Nanobody variants against an archaeal K Homology domain protein

The surface this nanobody covers combines helices, strands and loops, with hydrophobic side chains lying among charged ones. It belongs to a K Homology domain-containing protein from Candidatus Altarchaeales, and the sequence used may be a single domain of it.

Target: MLPICNICAKTKVLCASCETKLKNEEISELDVKIAQMMYDFGKGEFGFEKAVDVGDFVVVLTQKEDIGKIIGPGGENLRKMEESVGTHIKIMGASSAEEMIYTLIFPANIVSTSRLYLADGRVIKKITINKNDVDKLKMDLHSIKKIVSNLLHTDVEIVVG

Starting nanobody: QVQLVESGGGLVQPGGSLRLSCAASGFTFSDSDMNWVRQPPGKGLEWVSGISPNSQFVTYADSVEGRFTIIRDNDKKMVYLQMTSLKTEDTAVYYCARYDFPFYARDGYHEGQGTQVTVSS

Backbone model:
């Protein structure tokens, strides 16, 4: 399912409901752009949940069953989307928060996981990575934090211990 | 050169069992997510199951959960799919697939030649 309705994706003009989601930041301009392109390939038969731009590339979160459909035969769909967006697009399969964090920090080891209870009532997740594993990370910590915060709907503090 | 070789397919009656094997070479197997995907007759690829490098996370498509079991042996560089309670809708070519960890990207996807599974009376 796309993050905007199929009519908005097809016509490339947002209805009032989808405009409200954009204004409320429930969806981004990036989500709209990708949804419109993805509709051109799939006519609403597959979709994605959310996209995040981490600077060097865009991450698209989708159901694992849709990954191959998004990539398309010979990678053609993904290639066309990358050309329009102007950067590389990488697909991430939706799963539990624990699995997604493991995937993003692999092969680093988690030393500890805890919760921080903030004075304003917020709870954030603190993940401590072994300091000897930081150079093994496949992307910088800022990108990992941004992916987790945007796609897992939780505030995360990653520290080195 | 990445190579994935599937085996173990065949003809089986509904309710039957099969075990698929995938031999992997040409990459750091212990760092890769490994997956089974399938292509039913006249349809596109469907993801079936995935397993993380250390087997800590194992996932299944809803249509096979409870019936299929994925396991890996990092020492032998093998992935297996144990299928039970097979249904006619499980008929497909089954592929072992490797994706660039942690993301699925256009240039990091590899699959083998596939093995045919046919579930028929």
């Amino acid at each position: 399912m796309l993050p905007i309705c199929n009519i908005c994706a097809k016509t490339k003009v947002l209805c009032a409901s989808c405009e409200t989601k954009l204004k409320n930041e429930e969806i981004s301009e990036l989500d709209v752009k990708i949804a419109q392109m993805m509709y051109d390939f799939g006519k609403g038969e597959f979709g994605f949940e959310k996209a995040v731009d981490v600077g060097d590339f865009v991450v698209v979160l989708t159901q694992k069953e849709d990954i191959g459909k998004i990539i398309g035969p010979g990678g053609e769909n993904l290639r066309k989307m990358e050309e329009s967006v102007g950067t590389h697009i990488k697909i991430m399969g939706a799963s539990s928060a624990e699995e997604m964090i493991y995937t993003l920090i692999f092969p680093a080891n988690i030393v500890s996981t805890s919760r921080l209870y903030l004075a304003d009532g917020r709870v954030i997740k603190k993940i401590t990575i072994n300091k000897n594993d930081v150079d093994k990370l496949k992307m910088d910590l800022h990108s990992i934090k941004k992916i987790v915060s945007n796609l897992l709907h939780t505030d995360v503090e990653i520290v080195v211990g | 050169q990445v190579q994935l070789v599937e085996s173990g397919g065949g003809l089986v009656q509904p309710g039957g069992s099969l075990r698929l094997s995938c031999a992997a070479s040409g990459f750091t197997f212990s760092d890769s997510d490994m997956n089974w995907v399938r292509q039913p007759p006249g349809k596109g690829l469907e993801w079936v199951s995935g397993i993380s490098p250390n087997s800590q996370f194992v996932t299944y498509a809803d249509s096979v959960e409870g019936r299929f079991t994925i396991i890996r042996d990092n020492d032998k560089k093998m992935v297996y799919l144990q299928m039970t309670s097979l249904k006619t809708e499980d008929t497909a070519v089954y592929y072992c697939a490797r994706y660039d960890f942690p993301f699925y990207a256009r240039d990091g996807y590899h699959e083998g030649q596939g093995t045919q599974v046919t579930v028929s009376s």

Every structure and every verdict on binding here comes from computation, with nothing measured. Residues are numbered sequentially along each chain, without an antibody numbering scheme. Each round makes one mutation in the reference, the best design so far. The first reference is the starting nanobody, which cannot be placed reliably on the target.

Round 1 tests F101E in the binder's CDR3, and the binder ends up binding worse in the prediction. Exchanging an aromatic ring for a charge may cost hydrophobic contact, but neither version docks clearly enough to tell.

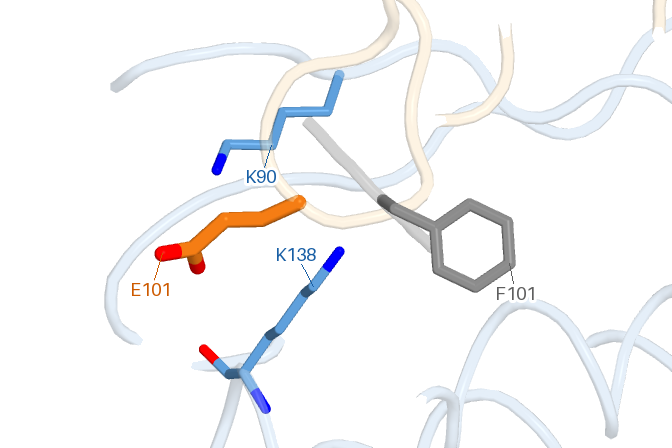
F101E near target K90 and K138, with the old binder laid onto the new pose, the old side chain gray, the new one orange and target residues blue. Here and below, any dashes link polar atoms that lie close in one sampled model; a bond that most other predictions lack is treated as absent in the text.

In round 2, R106D in the binder is expected to leave affinity about intact. The arginine has no dependable placement, and the aspartate makes no lasting contact with the target. The charge reversal is not carried forward.

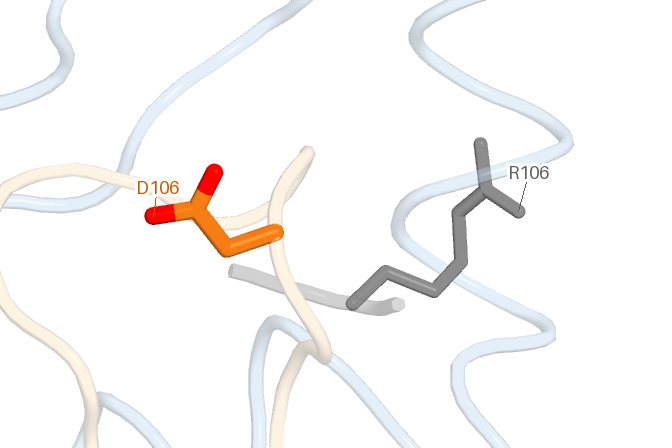
R106D, with the old binder laid onto the new pose.

In round 3, the modelled interaction between the target and the Y104E variant is essentially unaffected. This CDR3 ring becomes an acid, with the docking uncertain before and after. The reference keeps tyrosine.

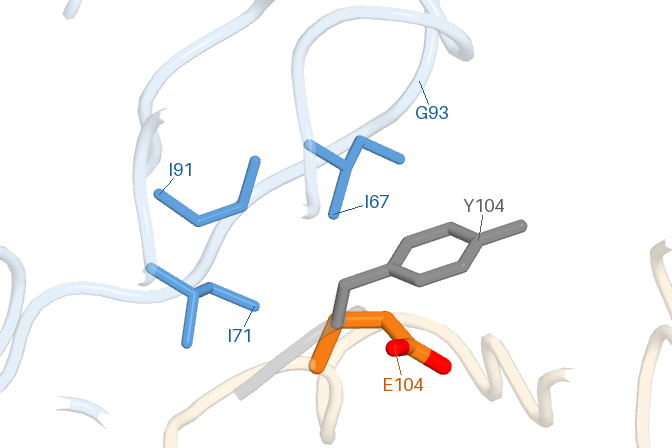
Y104E beside target I67, I71, I91 and G93.

With F57W in the binder's CDR2, round 4, the predicted association seems to deteriorate. Tryptophan is a larger aromatic, but no trustworthy contacts explain the loss. The mutation is dropped.

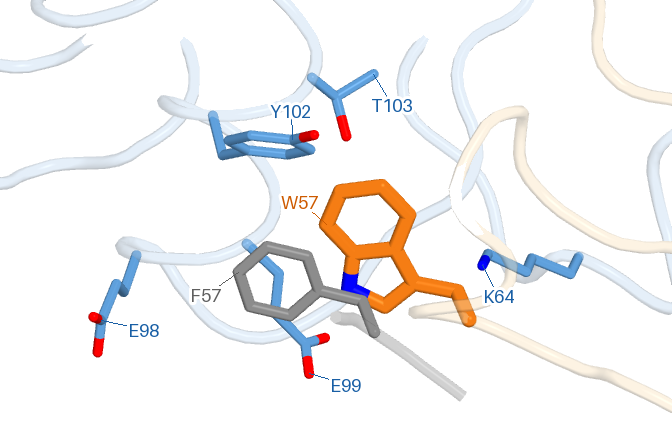
Binder F57W beside target K64, E98, E99, Y102 and T103.

The computed binding outcome for F57S, round 5, is a loss against the reference. Serine replaces the binder's ring with a small hydroxyl group, and the pose stays unresolved. Phenylalanine remains.

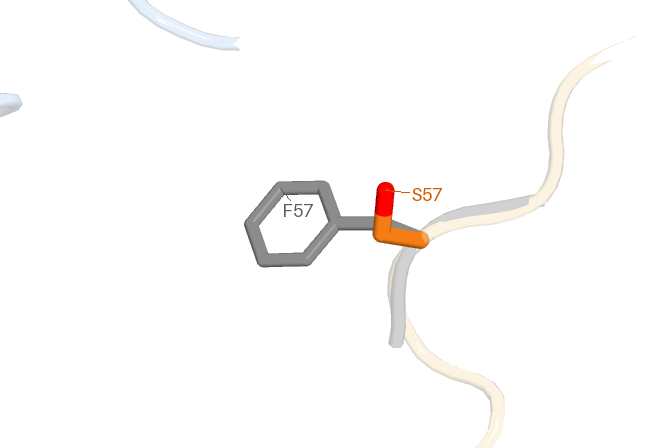
Binder F57S, with the old binder laid onto the new pose.

As for P53I, round 6, the binder is predicted to bind worse. Proline may hold CDR2 in a useful shape, though neither model is firm enough to confirm that. The reference is unchanged.

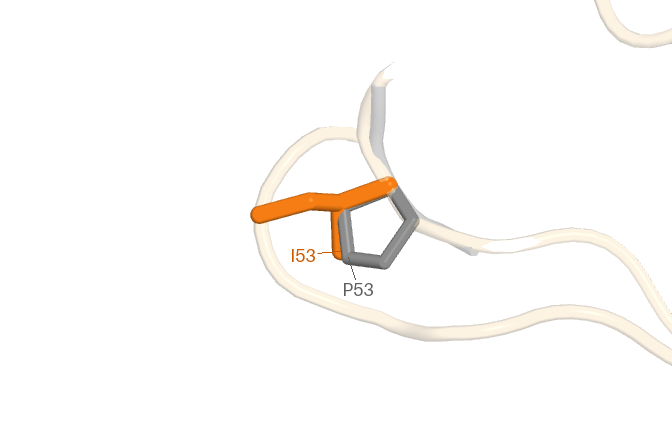
P53I, with the old binder laid onto the new pose.

In round 7, Y104M is expected to leave affinity much as it is. Placement is still uncertain, and in this background a flexible hydrophobic chain does about as well as tyrosine or glutamate. Tyrosine stays.

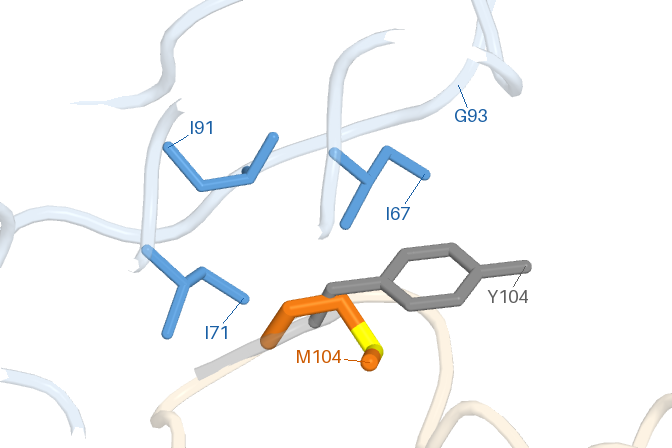
Y104M beside target I67, I71, I91 and G93.

In round 8, the predicted interaction between the target and the F57H variant suffers. Histidine offers a smaller, more polar ring, with no reliable contacts to interpret. It is set aside.

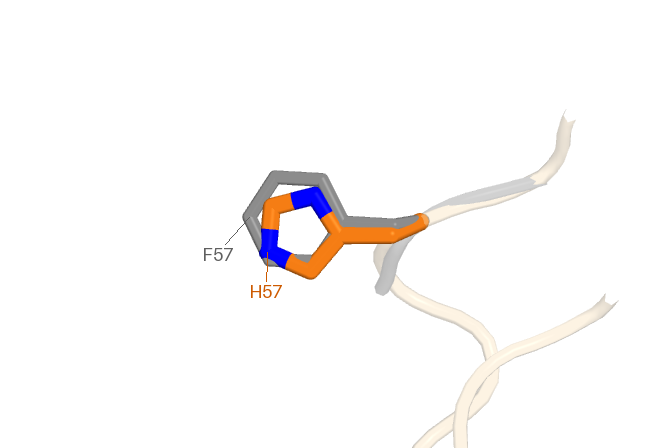
Binder F57H, with the old binder laid onto the new pose.

With F57K in round 9, the binder's modelled association seems to weaken. The docking remains ambiguous, but a flexible positive side chain joins the others in ranking below phenylalanine. The starting design is still the reference.

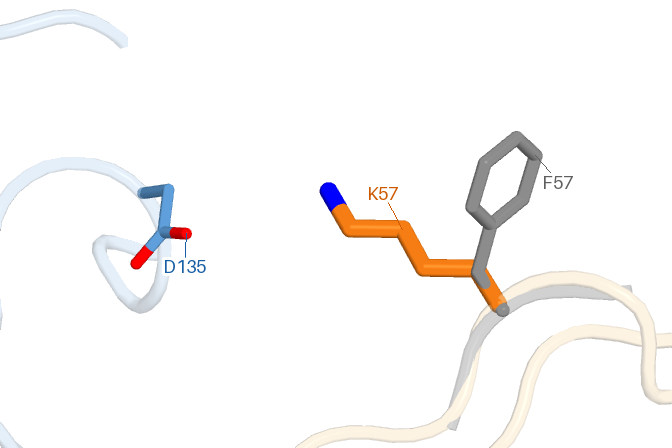
Binder F57K near target D135, with the old binder laid onto the new pose.

The predicted binding outcome for F103L, round 10, is a gain. The binder now takes a defined pose, with this CDR3 leucine nestled against target F57, V59, K90, M92 and M139. The patch is largely hydrophobic, and a smaller, branched side chain plausibly fits it better than a rigid ring. F103L enters the reference.

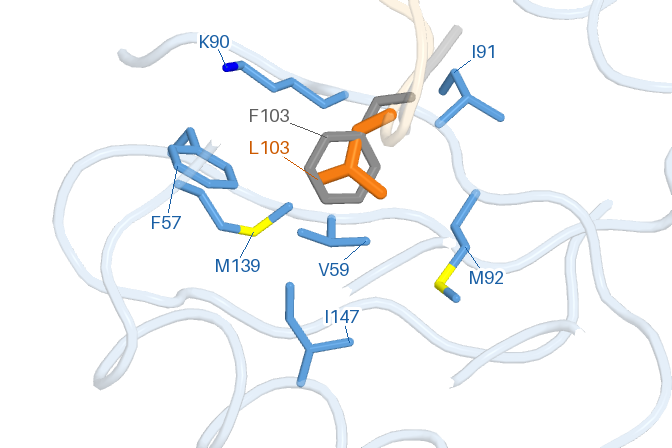
F103L among target F57, V59, K90, I91, M92, M139 and I147.

As for R106G, round 11, the binder ends up with weaker computed binding. The arginine lies along target G75, L78 and R79 and forms a salt bridge with E82, whereas the glycine variant has no clear pose. Those contacts probably matter once the binder is seated, which could explain why R106D is neutral in the poorly placed starting design. Arginine is retained.

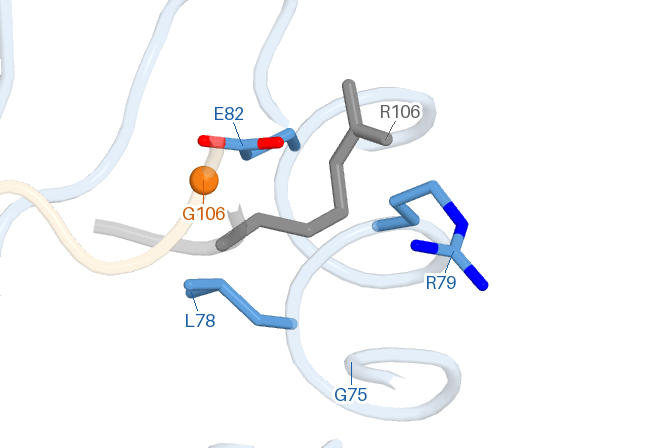
R106G beside target G75, L78, R79 and E82.

In round 12, S52V in CDR2 is expected to raise affinity greatly. Serine and valine both rest against target Y102, but valine presents more nonpolar surface to the ring. Binder W47 and T59 also gain packing against target K64, so the benefit may include a better seating of the neighbouring framework. The reference now carries S52V/F103L.

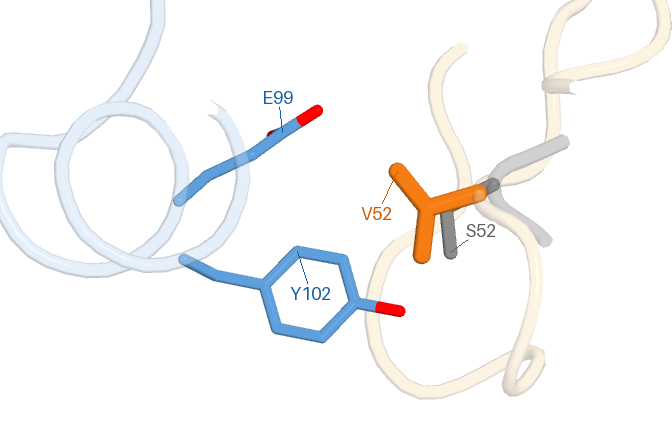
S52V beside target E99 and Y102.

In round 13, the modelled interaction between the target and the N54L variant suffers. The CDR2 asparagine touches target Y102 and hydrogen-bonds to it, including a backbone bond, while leucine leans on target F106 instead. Binder P53 picks up a backbone hydrogen bond to Y102 and binder Q56 meets the same tyrosine, but binder T59 loses its packing against target K64. The new contacts apparently do not repay the loss of asparagine's polar fit, and N54 stays.

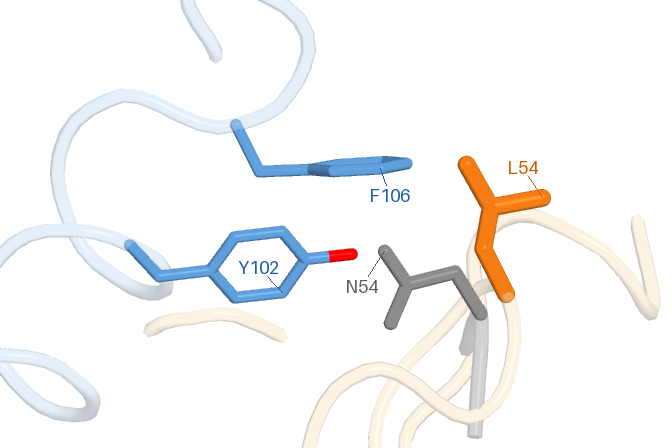
N54L beside target Y102 and F106.

With D31T in CDR1, round 14, the predicted association seems to deteriorate sharply. Both side chains contact target F106, but only aspartate forms a salt bridge with target K138. Losing the negative charge is the likely cause. The mutation is discarded.

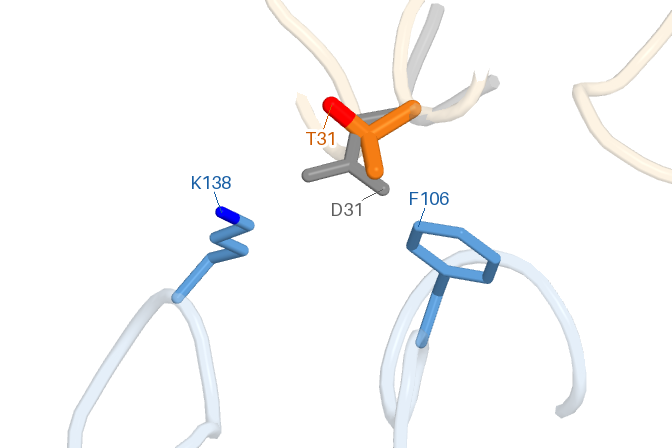
D31T beside target F106 and K138.

The computed binding outcome for F57M, round 15, is a large loss. In the reference, binder F57 lies against E98, E99 and Y102 on a target helix, and with methionine the pose becomes uncertain. Tryptophan, serine, histidine and lysine also lose, which suggests a need for phenylalanine's particular combination of size, flatness and nonpolar character. The ring is kept.

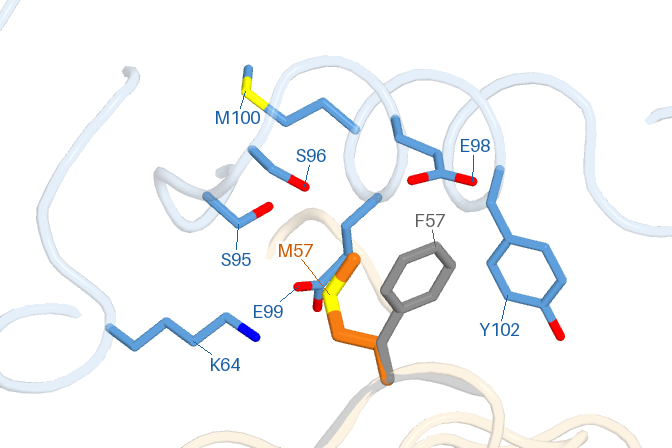
Binder F57M, laid onto the earlier design's pose, near target residues including K64, E98, E99 and Y102.

As for T59A, round 16, the binder is predicted to bind about as well as before. Threonine, just past CDR2, packs and hydrogen-bonds with target K64, whereas alanine only grazes it. That bond appears to add little, perhaps because water can satisfy the lysine equally well. The reference keeps threonine.

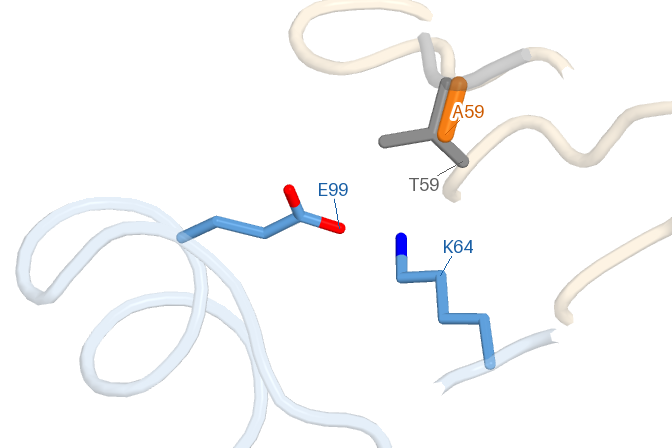
T59A beside target K64 and E99.

In round 17, S32Y in CDR1 is expected to raise affinity greatly. Neither serine nor tyrosine holds a persistent contact with the target. Elsewhere, binder V52 gains packing against target E99, and binder D31 loses its packing against target F106. Tyrosine may brace the binder's own loops, but the contacts do not explain so large a change. The mutation is kept.

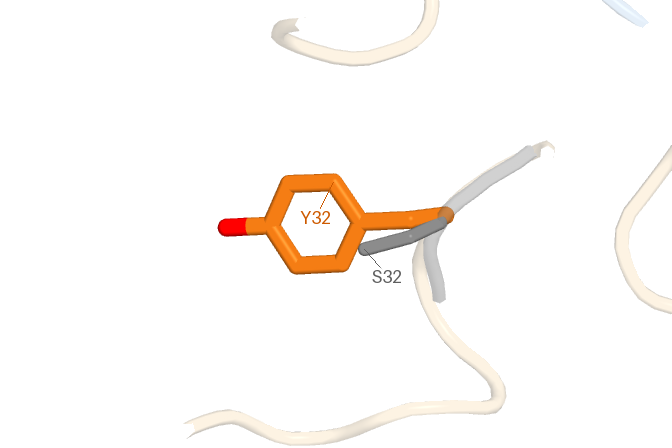
S32Y in close-up.

The best design overall is S32Y/S52V/F103L, with a confidently modelled interface and far better predicted binding than the start.

Final nanobody: QVQLVESGGGLVQPGGSLRLSCAASGFTFSDYDMNWVRQPPGKGLEWVSGIVPNSQFVTYADSVEGRFTIIRDNDKKMVYLQMTSLKTEDTAVYYCARYDFPLYARDGYHEGQGTQVTVSS

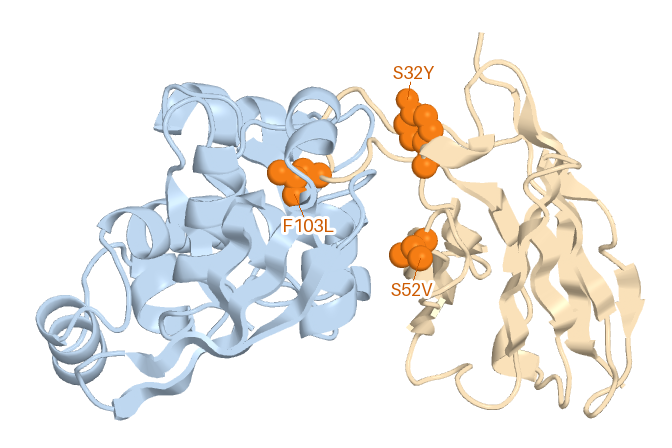
The final complex, with the target pale blue, the binder pale orange and the side chains of S32Y/S52V/F103L as orange spheres.

The predictions favor a binder that covers two areas of this target with closely fitted side chains. Around target E98, E99, Y102 and F106, they favor a CDR2 with a small hydrophobic valine at 52, proline at 53, a hydrogen-bonding asparagine at 54 and phenylalanine at 57. On the patch around target F57, V59, M92 and M139, they prefer leucine to phenylalanine at binder position 103, with binder F101 nearby against target T103 and F106.

They also favor complementary charges: binder R106 for target E82, and an aspartate at binder 31, although its pairing with target K138 is evident only in an earlier reference. Tyrosine at binder 32 seems to help indirectly. Binder 59 tolerates alanine. Binder Y104 meets target I67 and I91 and shares a backbone hydrogen bond with I91, but its tolerance of substitution is tested only in the poorly placed start.

The changes to avoid, by these predictions, are replacing the binder's F57 ring, putting an acid at 101, exchanging P53 or N54 for a branched hydrophobic residue, and removing the charged side chain at 31 or 106 from a well-seated binder.